A binder to this site on the Planctomycetia endodeoxyribonuclease RusA must cover nonpolar side chains on a helix and its neighbouring loops while accommodating the acidic, basic and backbone groups around them.

Target sequence: MPHLEFTVDGPPVSNQTKDKANLRAWRDAIRSEAARCWAGKAPLKGRLKCTILNFHEGEYASLDDDNMVKPIRDAMNGLIYEDDSQICYSETIHISIDAPIRIRRASPILLAAYSKGDEFLYIRIDDLPDFLQLPQ

Starting nanobody (VHH): QVQLQESGGGLVQPGGSLRLSCAASGSTSPFDLMGWYRQVPGKERELVATINRKDRTNFADSARGRFTISRGNAKNTVYLQMNNLKPEDTAVYYCWSFLASSGYTETWGQGTQVTVSS

Here is the predicted structure of the unmutated complex.
Amino acid sequence: MPHLEFTVDGPPVSNQTKDKANLRAWRDAIRSEAARCWAGKAPLKGRLKCTILNFHEGEYASLDDDNMVKPIRDAMNGLIYEDDSQICYSETIHISIDAPIRIRRASPILLAAYSKGDEFLYIRIDDLPDFLQLPQ
Amino acid sequence: QVQLQESGGGLVQPGGSLRLSCAASGSTSPFDLMGWYRQVPGKERELVATINRKDRTNFADSARGRFTISRGNAKNTVYLQMNNLKPEDTAVYYCWSFLASSGYTETWGQGTQVTVSS
């Protein structure tokens, strides 16, 4: 089981936006939902895997990965983990909300958000896998 | 408590059409997600189509362009219109639903056989 999984309404806000009030509001929204799910537990220690799925409108996402990921990971600093340098395995996927996906065995939290029909992000924190497969 | 009842399966010639229906009972709210899976003996159930609360649809590649999915007026009924049927569409078709308010539960129907034979 993951340490943490949750969803937030989209669209995500770029780390490079000139609208800094909007960026702060975005980070606060991420942190608020993460805090609610974390329920006052201590920050994790050790190395972590972070998974971010962006279910977006249209054929292509409007943000590239690094501009989307940074505010989200920063929002969880000092709450879920001490510092995002603990994330040494990162998985980011942009998914059109209309694209074919396999639903069976999907997280119930992810399915609940997906079923609403609006853009959303799914965020998950895990331990590293026991064994990493190197590229072939 | 939620029960799904399929109807509309049967035998059809290649190129023909069938319309499957699924009615849900025992729920006081619209389903978050409803749809259809199918199963060929010896294989796992596979997605055919789903429809969510905003009528957004999701189709397997094998169904896209030939099948359509819709909700009934009460939103607890789902229809699968299958056109240009092929022998490889032969399977047991299961209605499926997901409801978050019932503790993230999935519900399956009993299945209805669709046979496409030359």

All structures and effects on binding described here come from computation rather than experiment. Residues are numbered sequentially along each chain, not by an antibody scheme. Each step modifies the running best, initially the starting nanobody, and is compared with it.

Step 1 combines L33I in CDR1 with N52G and N58S in CDR2. L33 rests against target Y114 and S115, N52 touches S115, and N58 contacts target P100 and hydrogen-bonds to the I101 backbone. The modelled interaction gets weaker, and the substitutions are dropped. No reliable pose emerges. Shortening the two asparagines may cost contacts, but the three effects cannot be separated.

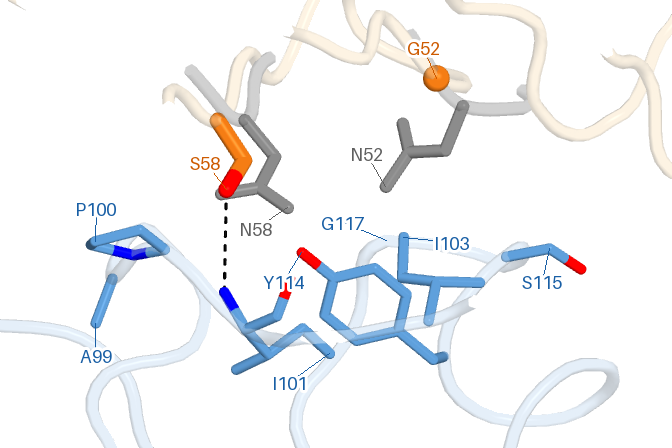
N58S and N52G near target P100, I101 and S115, with old side chains in gray, new ones in orange and target residues in blue. Only one of the repeated predictions is pictured each time, with dashes for its possible hydrogen bonds; the text follows the consensus of the predictions, so the two can differ.

Step 2, F59W, enlarges a CDR2 residue that only grazes target P100. The modelled interaction is essentially unchanged, and F59 stays. Tryptophan is just as peripheral, which probably explains the indifference, although binder Y37 loses its hydrogen bond to the target R104 backbone and binder R64 leaves P100.

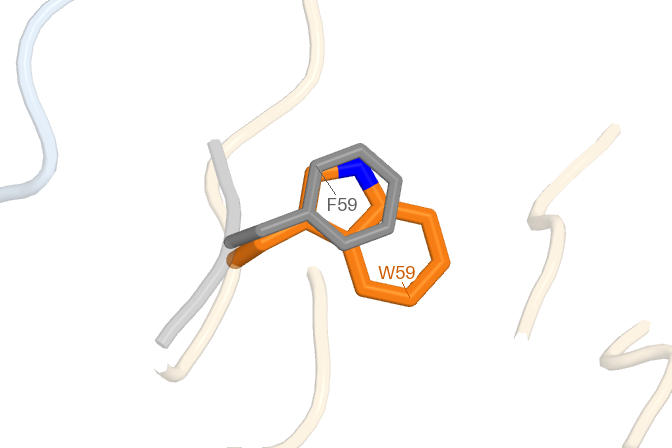
F59W, with no target residue near enough to be drawn.

Step 3, F98Y, adds a hydroxyl to the CDR3 ring lying on L111 and A112 of the target helix. This weakens the modelled interaction. The new contacts are uncertain, but a hydroxyl may be costly to bury against nonpolar side chains.

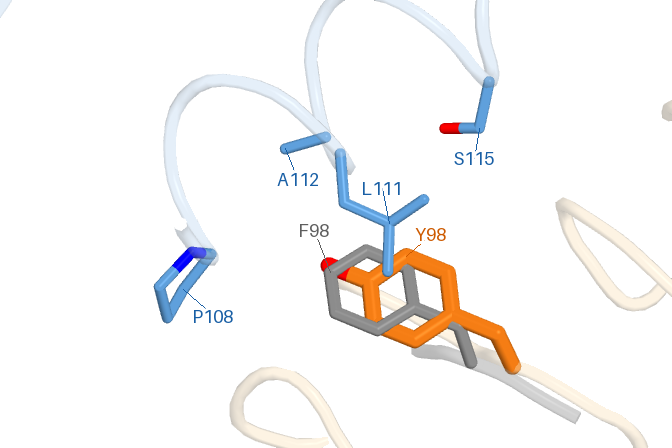
F98Y beside target P108, L111, A112 and S115.

Step 4, F98L, offers target L111 and A112 a branched aliphatic side chain in place of the ring. Again the modelled interaction is weaker, with no dependable pose. Leucine is also nonpolar, so the ring's size or flat shape probably matters.

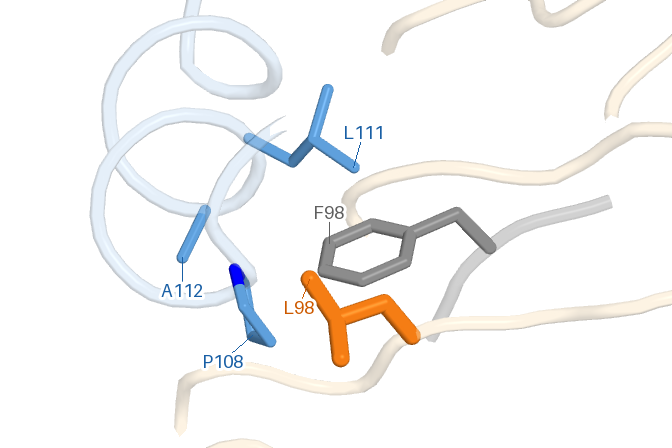
F98L beside target P108, L111 and A112.

Step 5 makes D32E, L33F and N58E. In CDR1, D32 skims target S115 and L33 meets Y114 and S115, while N58 holds the target loop at P100 and I101. The modelled interaction weakens, leaving the starting nanobody as the running best. The variant cannot be placed reliably. Crowding at position 33 or a charge beside the target backbone could each contribute.

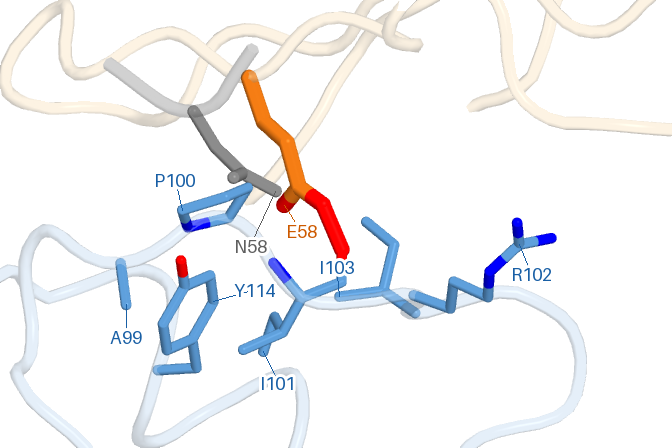
N58E near target P100, I101 and I103.

Step 6 joins F59M to the CDR3 substitutions A100V and Y104F. F59 and A100 only brush target P100 and A112, respectively, and Y104 lies against target P108 and A112. The modelled interaction gets stronger, and all three are carried forward. V100 now packs against A112, F104 keeps both helix contacts, and M59 stays marginal, while binder R64 loses contact with P100. Fuller nonpolar coverage of the helix is a plausible cause, though no single substitution can be credited.

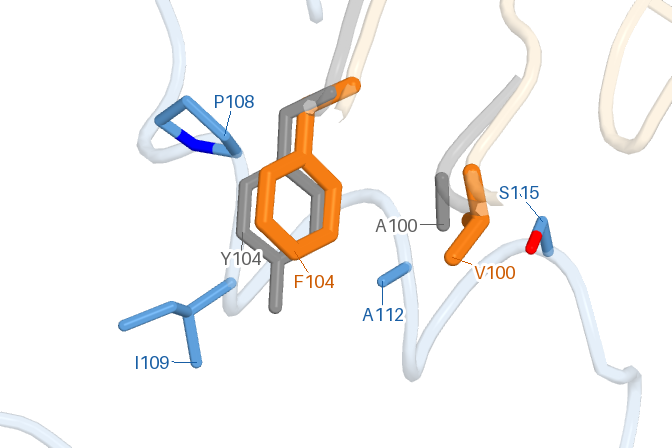
Y104F and A100V near target P108, I109, A112 and S115.

Step 7, F98T, replaces the ring on target L111 and A112 with a small polar residue. A weaker modelled interaction results. T98 makes no lasting target contact, probably because it is too short. Binder L33 gains contact with target I103 and binder E106 forms a salt bridge with target R104, but these apparently do not compensate.

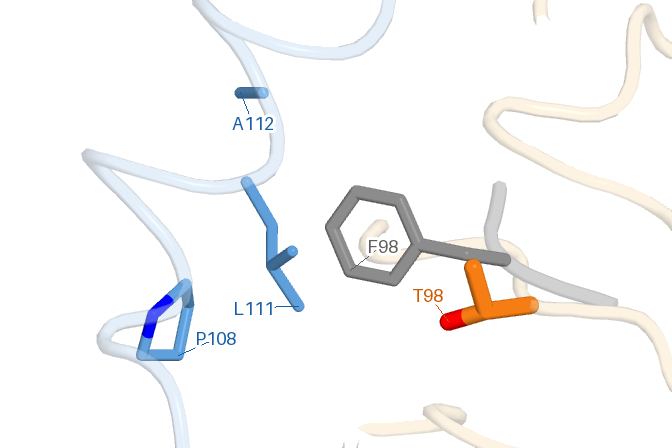
F98T beside target P108, L111 and A112.

Step 8 pairs L33F, at the leucine touching target Y114 and S115, with T50V, at a CDR2 threonine resting on target I103. The modelled interaction becomes much weaker, and no trustworthy pose remains. Valine is about the size of threonine, so the bulkier ring is a natural suspect, but the lost hydroxyl may also matter.

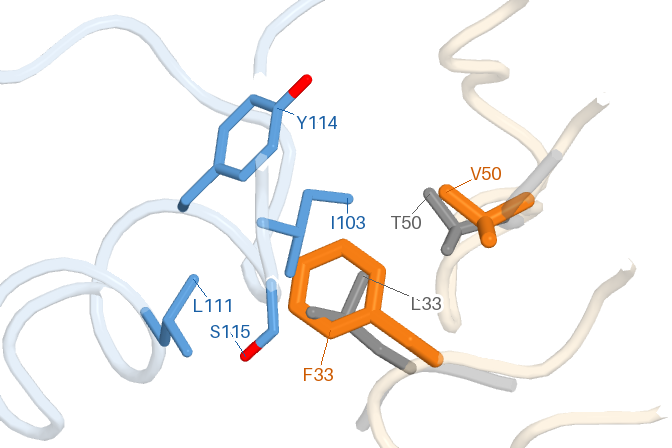
L33F and T50V near target I103, L111, Y114 and S115.

Step 9 introduces K54E, M59L and F104W. K54 in CDR2 touches target G117 and forms a salt bridge with D118, M59 grazes target P100, and F104 covers target P108 and A112. The modelled interaction weakens sharply, and the geometry is unresolved. Glutamate could repel D118 and tryptophan could overcrowd the helix, although neither effect is isolated.

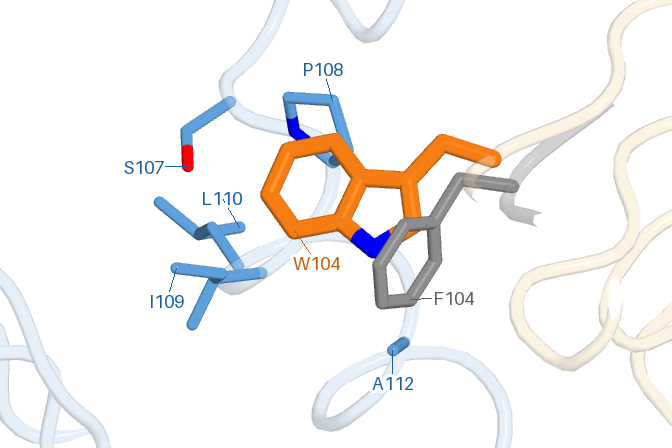
F104W, with the variant laid onto the earlier design's pose, near target P108, I109 and A112.

Step 10, R56N, changes a CDR2 arginine that forms salt bridges with target E57 and D98, contacts I97 and G117, and hydrogen-bonds to the G117 backbone. The modelled interaction gets weaker. N56 retains only a glancing contact with G117, presumably lacking both the reach and the charge to engage the acidic pair.

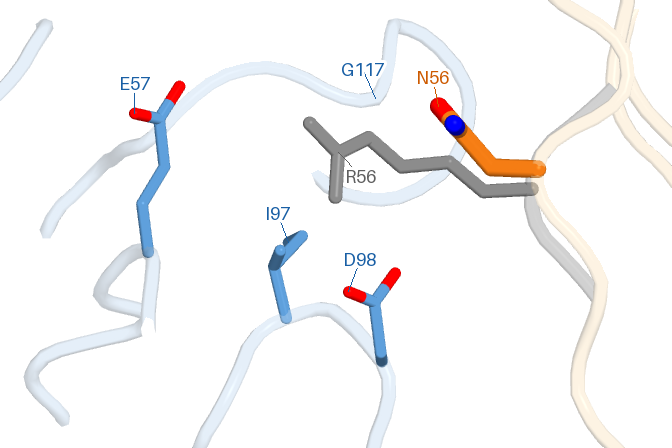
R56N among target E57, I97, D98 and G117.

Step 11, L33S, shrinks the side chain against target Y114 and S115 and makes it polar. This leaves the modelled interaction far weaker. Although no credible pose is available, the single substitution suggests that leucine's nonpolar bulk helps seat the binder on the helix.

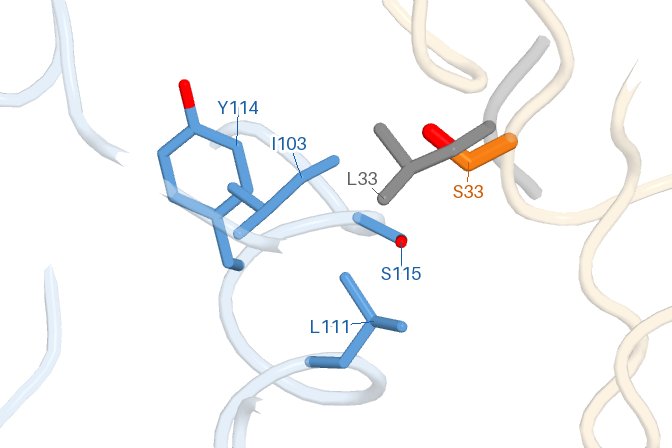
L33S near target I103, L111, Y114 and S115.

Step 12, R56Y, puts an aromatic ring where arginine bridges target E57 and D98 and contacts I97 and G117. The modelled interaction comes out weaker. Y56 leans on G117 and binder L47 gains contact with target I103, but the salt bridges and hydrogen bond are gone. Bulk appears to be no replacement for charge here.

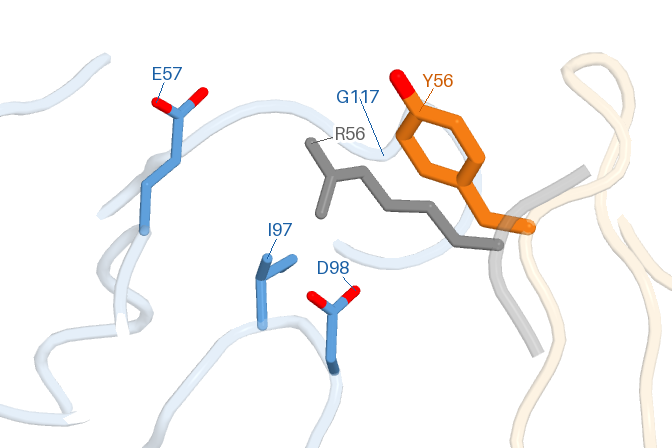
R56Y among target E57, I97, D98 and G117.

Step 13, F98M, exchanges the ring on target L111 and A112 for a flexible nonpolar chain. The modelled interaction is much weaker, and the new contacts cannot be assigned. A preference for a rigid, unsubstituted ring would fit all four replacements, but the contacts do not explain why methionine fares worse than threonine.

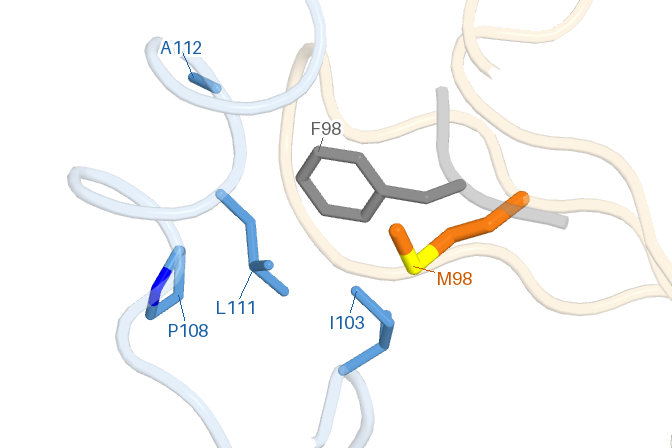
F98M near target I103, P108, L111 and A112.

Step 14 couples R56H, at the arginine paired with target E57 and D98, with V100N, at the valine on target A112. The modelled interaction weakens greatly, so the step 6 design remains the running best. No pose is well defined. A short, mostly neutral histidine probably forfeits the salt bridges, and an amide may suit A112 poorly.

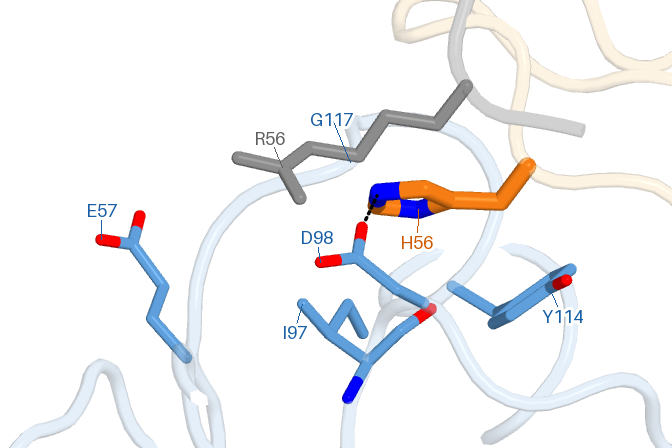
R56H near target E57, I97, D98 and G117.

Step 15, E106Q, neutralises a CDR3 glutamate that has no persistent target contact in the running best. The modelled interaction strengthens, and the substitution is kept. Q106 hydrogen-bonds to the target R104 backbone, plausibly because an amide can donate a hydrogen bond where a carboxylate cannot. Binder L33 and W96 also gain contact with target L111, and binder N52 trades packing against target S115 for a hydrogen bond to its backbone.

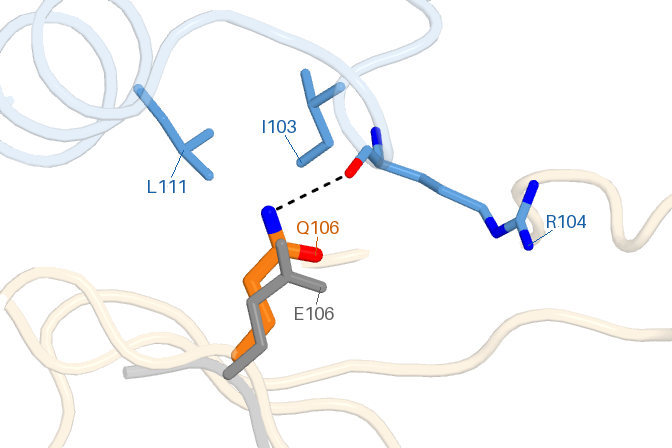
E106Q beside target I103, R104 and L111.

Step 16 makes S29F in CDR1 and R53L in CDR2, where neither original residue touches the target consistently. The modelled interaction gets stronger, and both join the running best. The new side chains make no stable target contact either, so the contacts leave this gain unexplained.

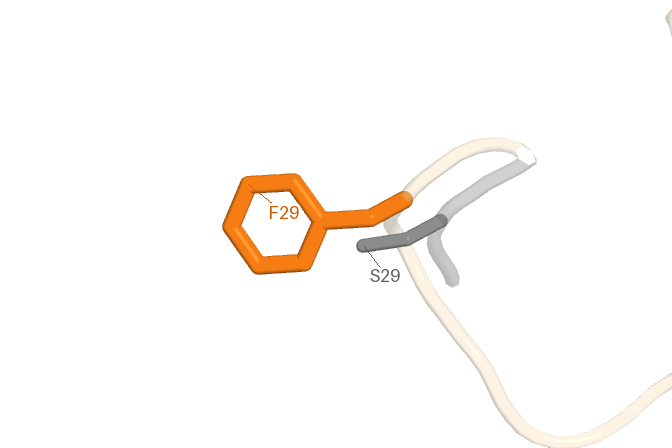
S29F, with no target residue near enough to be drawn.

Step 17 combines D32A, N52Y and F104Y. D32 skims target S115, N52 hydrogen-bonds to that residue's backbone, and F104 lies on target P108 and A112. The modelled interaction is far weaker, and the set is discarded. No reliable pose is found. Since the starting design accommodates Y104, a bulky tyrosine disrupting the hydrogen bond at position 52 is a reasonable but unproven explanation.

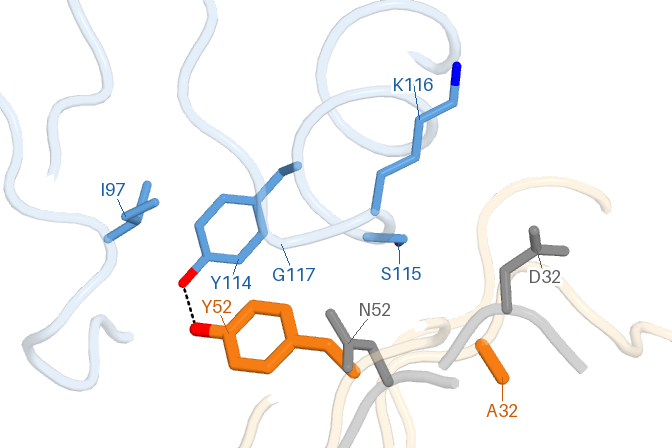
N52Y and D32A near target Y114, S115, K116 and G117.

The best design overall is that of step 16, which carries S29F, R53L, F59M, A100V, Y104F and E106Q. Its modelled interaction is much stronger than that of the starting nanobody, and its interface is predicted with confidence.

Final sequence: QVQLQESGGGLVQPGGSLRLSCAASGSTFPFDLMGWYRQVPGKERELVATINLKDRTNMADSARGRFTISRGNAKNTVYLQMNNLKPEDTAVYYCWSFLVSSGFTQTWGQGTQVTVSS

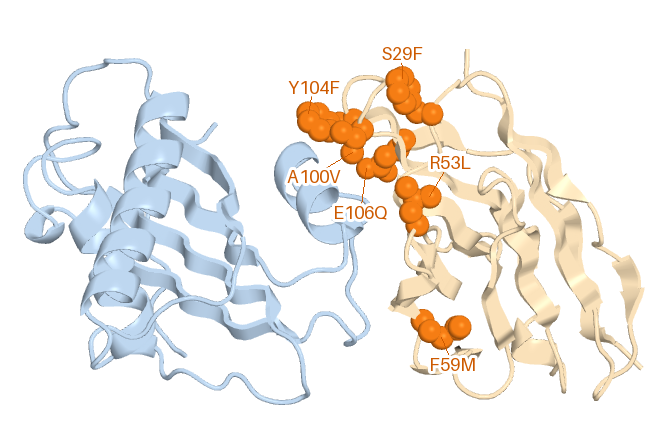
The whole final complex, with the target in pale blue, the binder in pale orange and side chains that differ from the start as orange spheres.

The predictions favor a closely fitted nonpolar surface over the target helix. Binder L33 meets target L111 and S115, binder F98 covers L111 and A112, and binder V100 and F104 extend the patch across A112 and P108. The evidence is most direct for leucine at 33 and phenylalanine at 98, since positions 100 and 104 change only in combinations. Binder T50 and W96 continue the surface onto target I103.

Around this patch, the predictions favor complementary charges and neutral amides. Binder R56 pairs with target E57 and D98, binder K54 with target D118, and framework E44 with target R105. Binder N52, N58 and Q106 hydrogen-bond to the target backbone at S115, I101 and R104, respectively. The substitutions to avoid are those that replace the ring at 98 or add a hydroxyl to it, make 33 small and polar, or remove the arginine at 56. On the less certain evidence of combined substitutions, the predictions also disfavor aromatic residues at 33 or 52 and acidic ones at 54 or 58.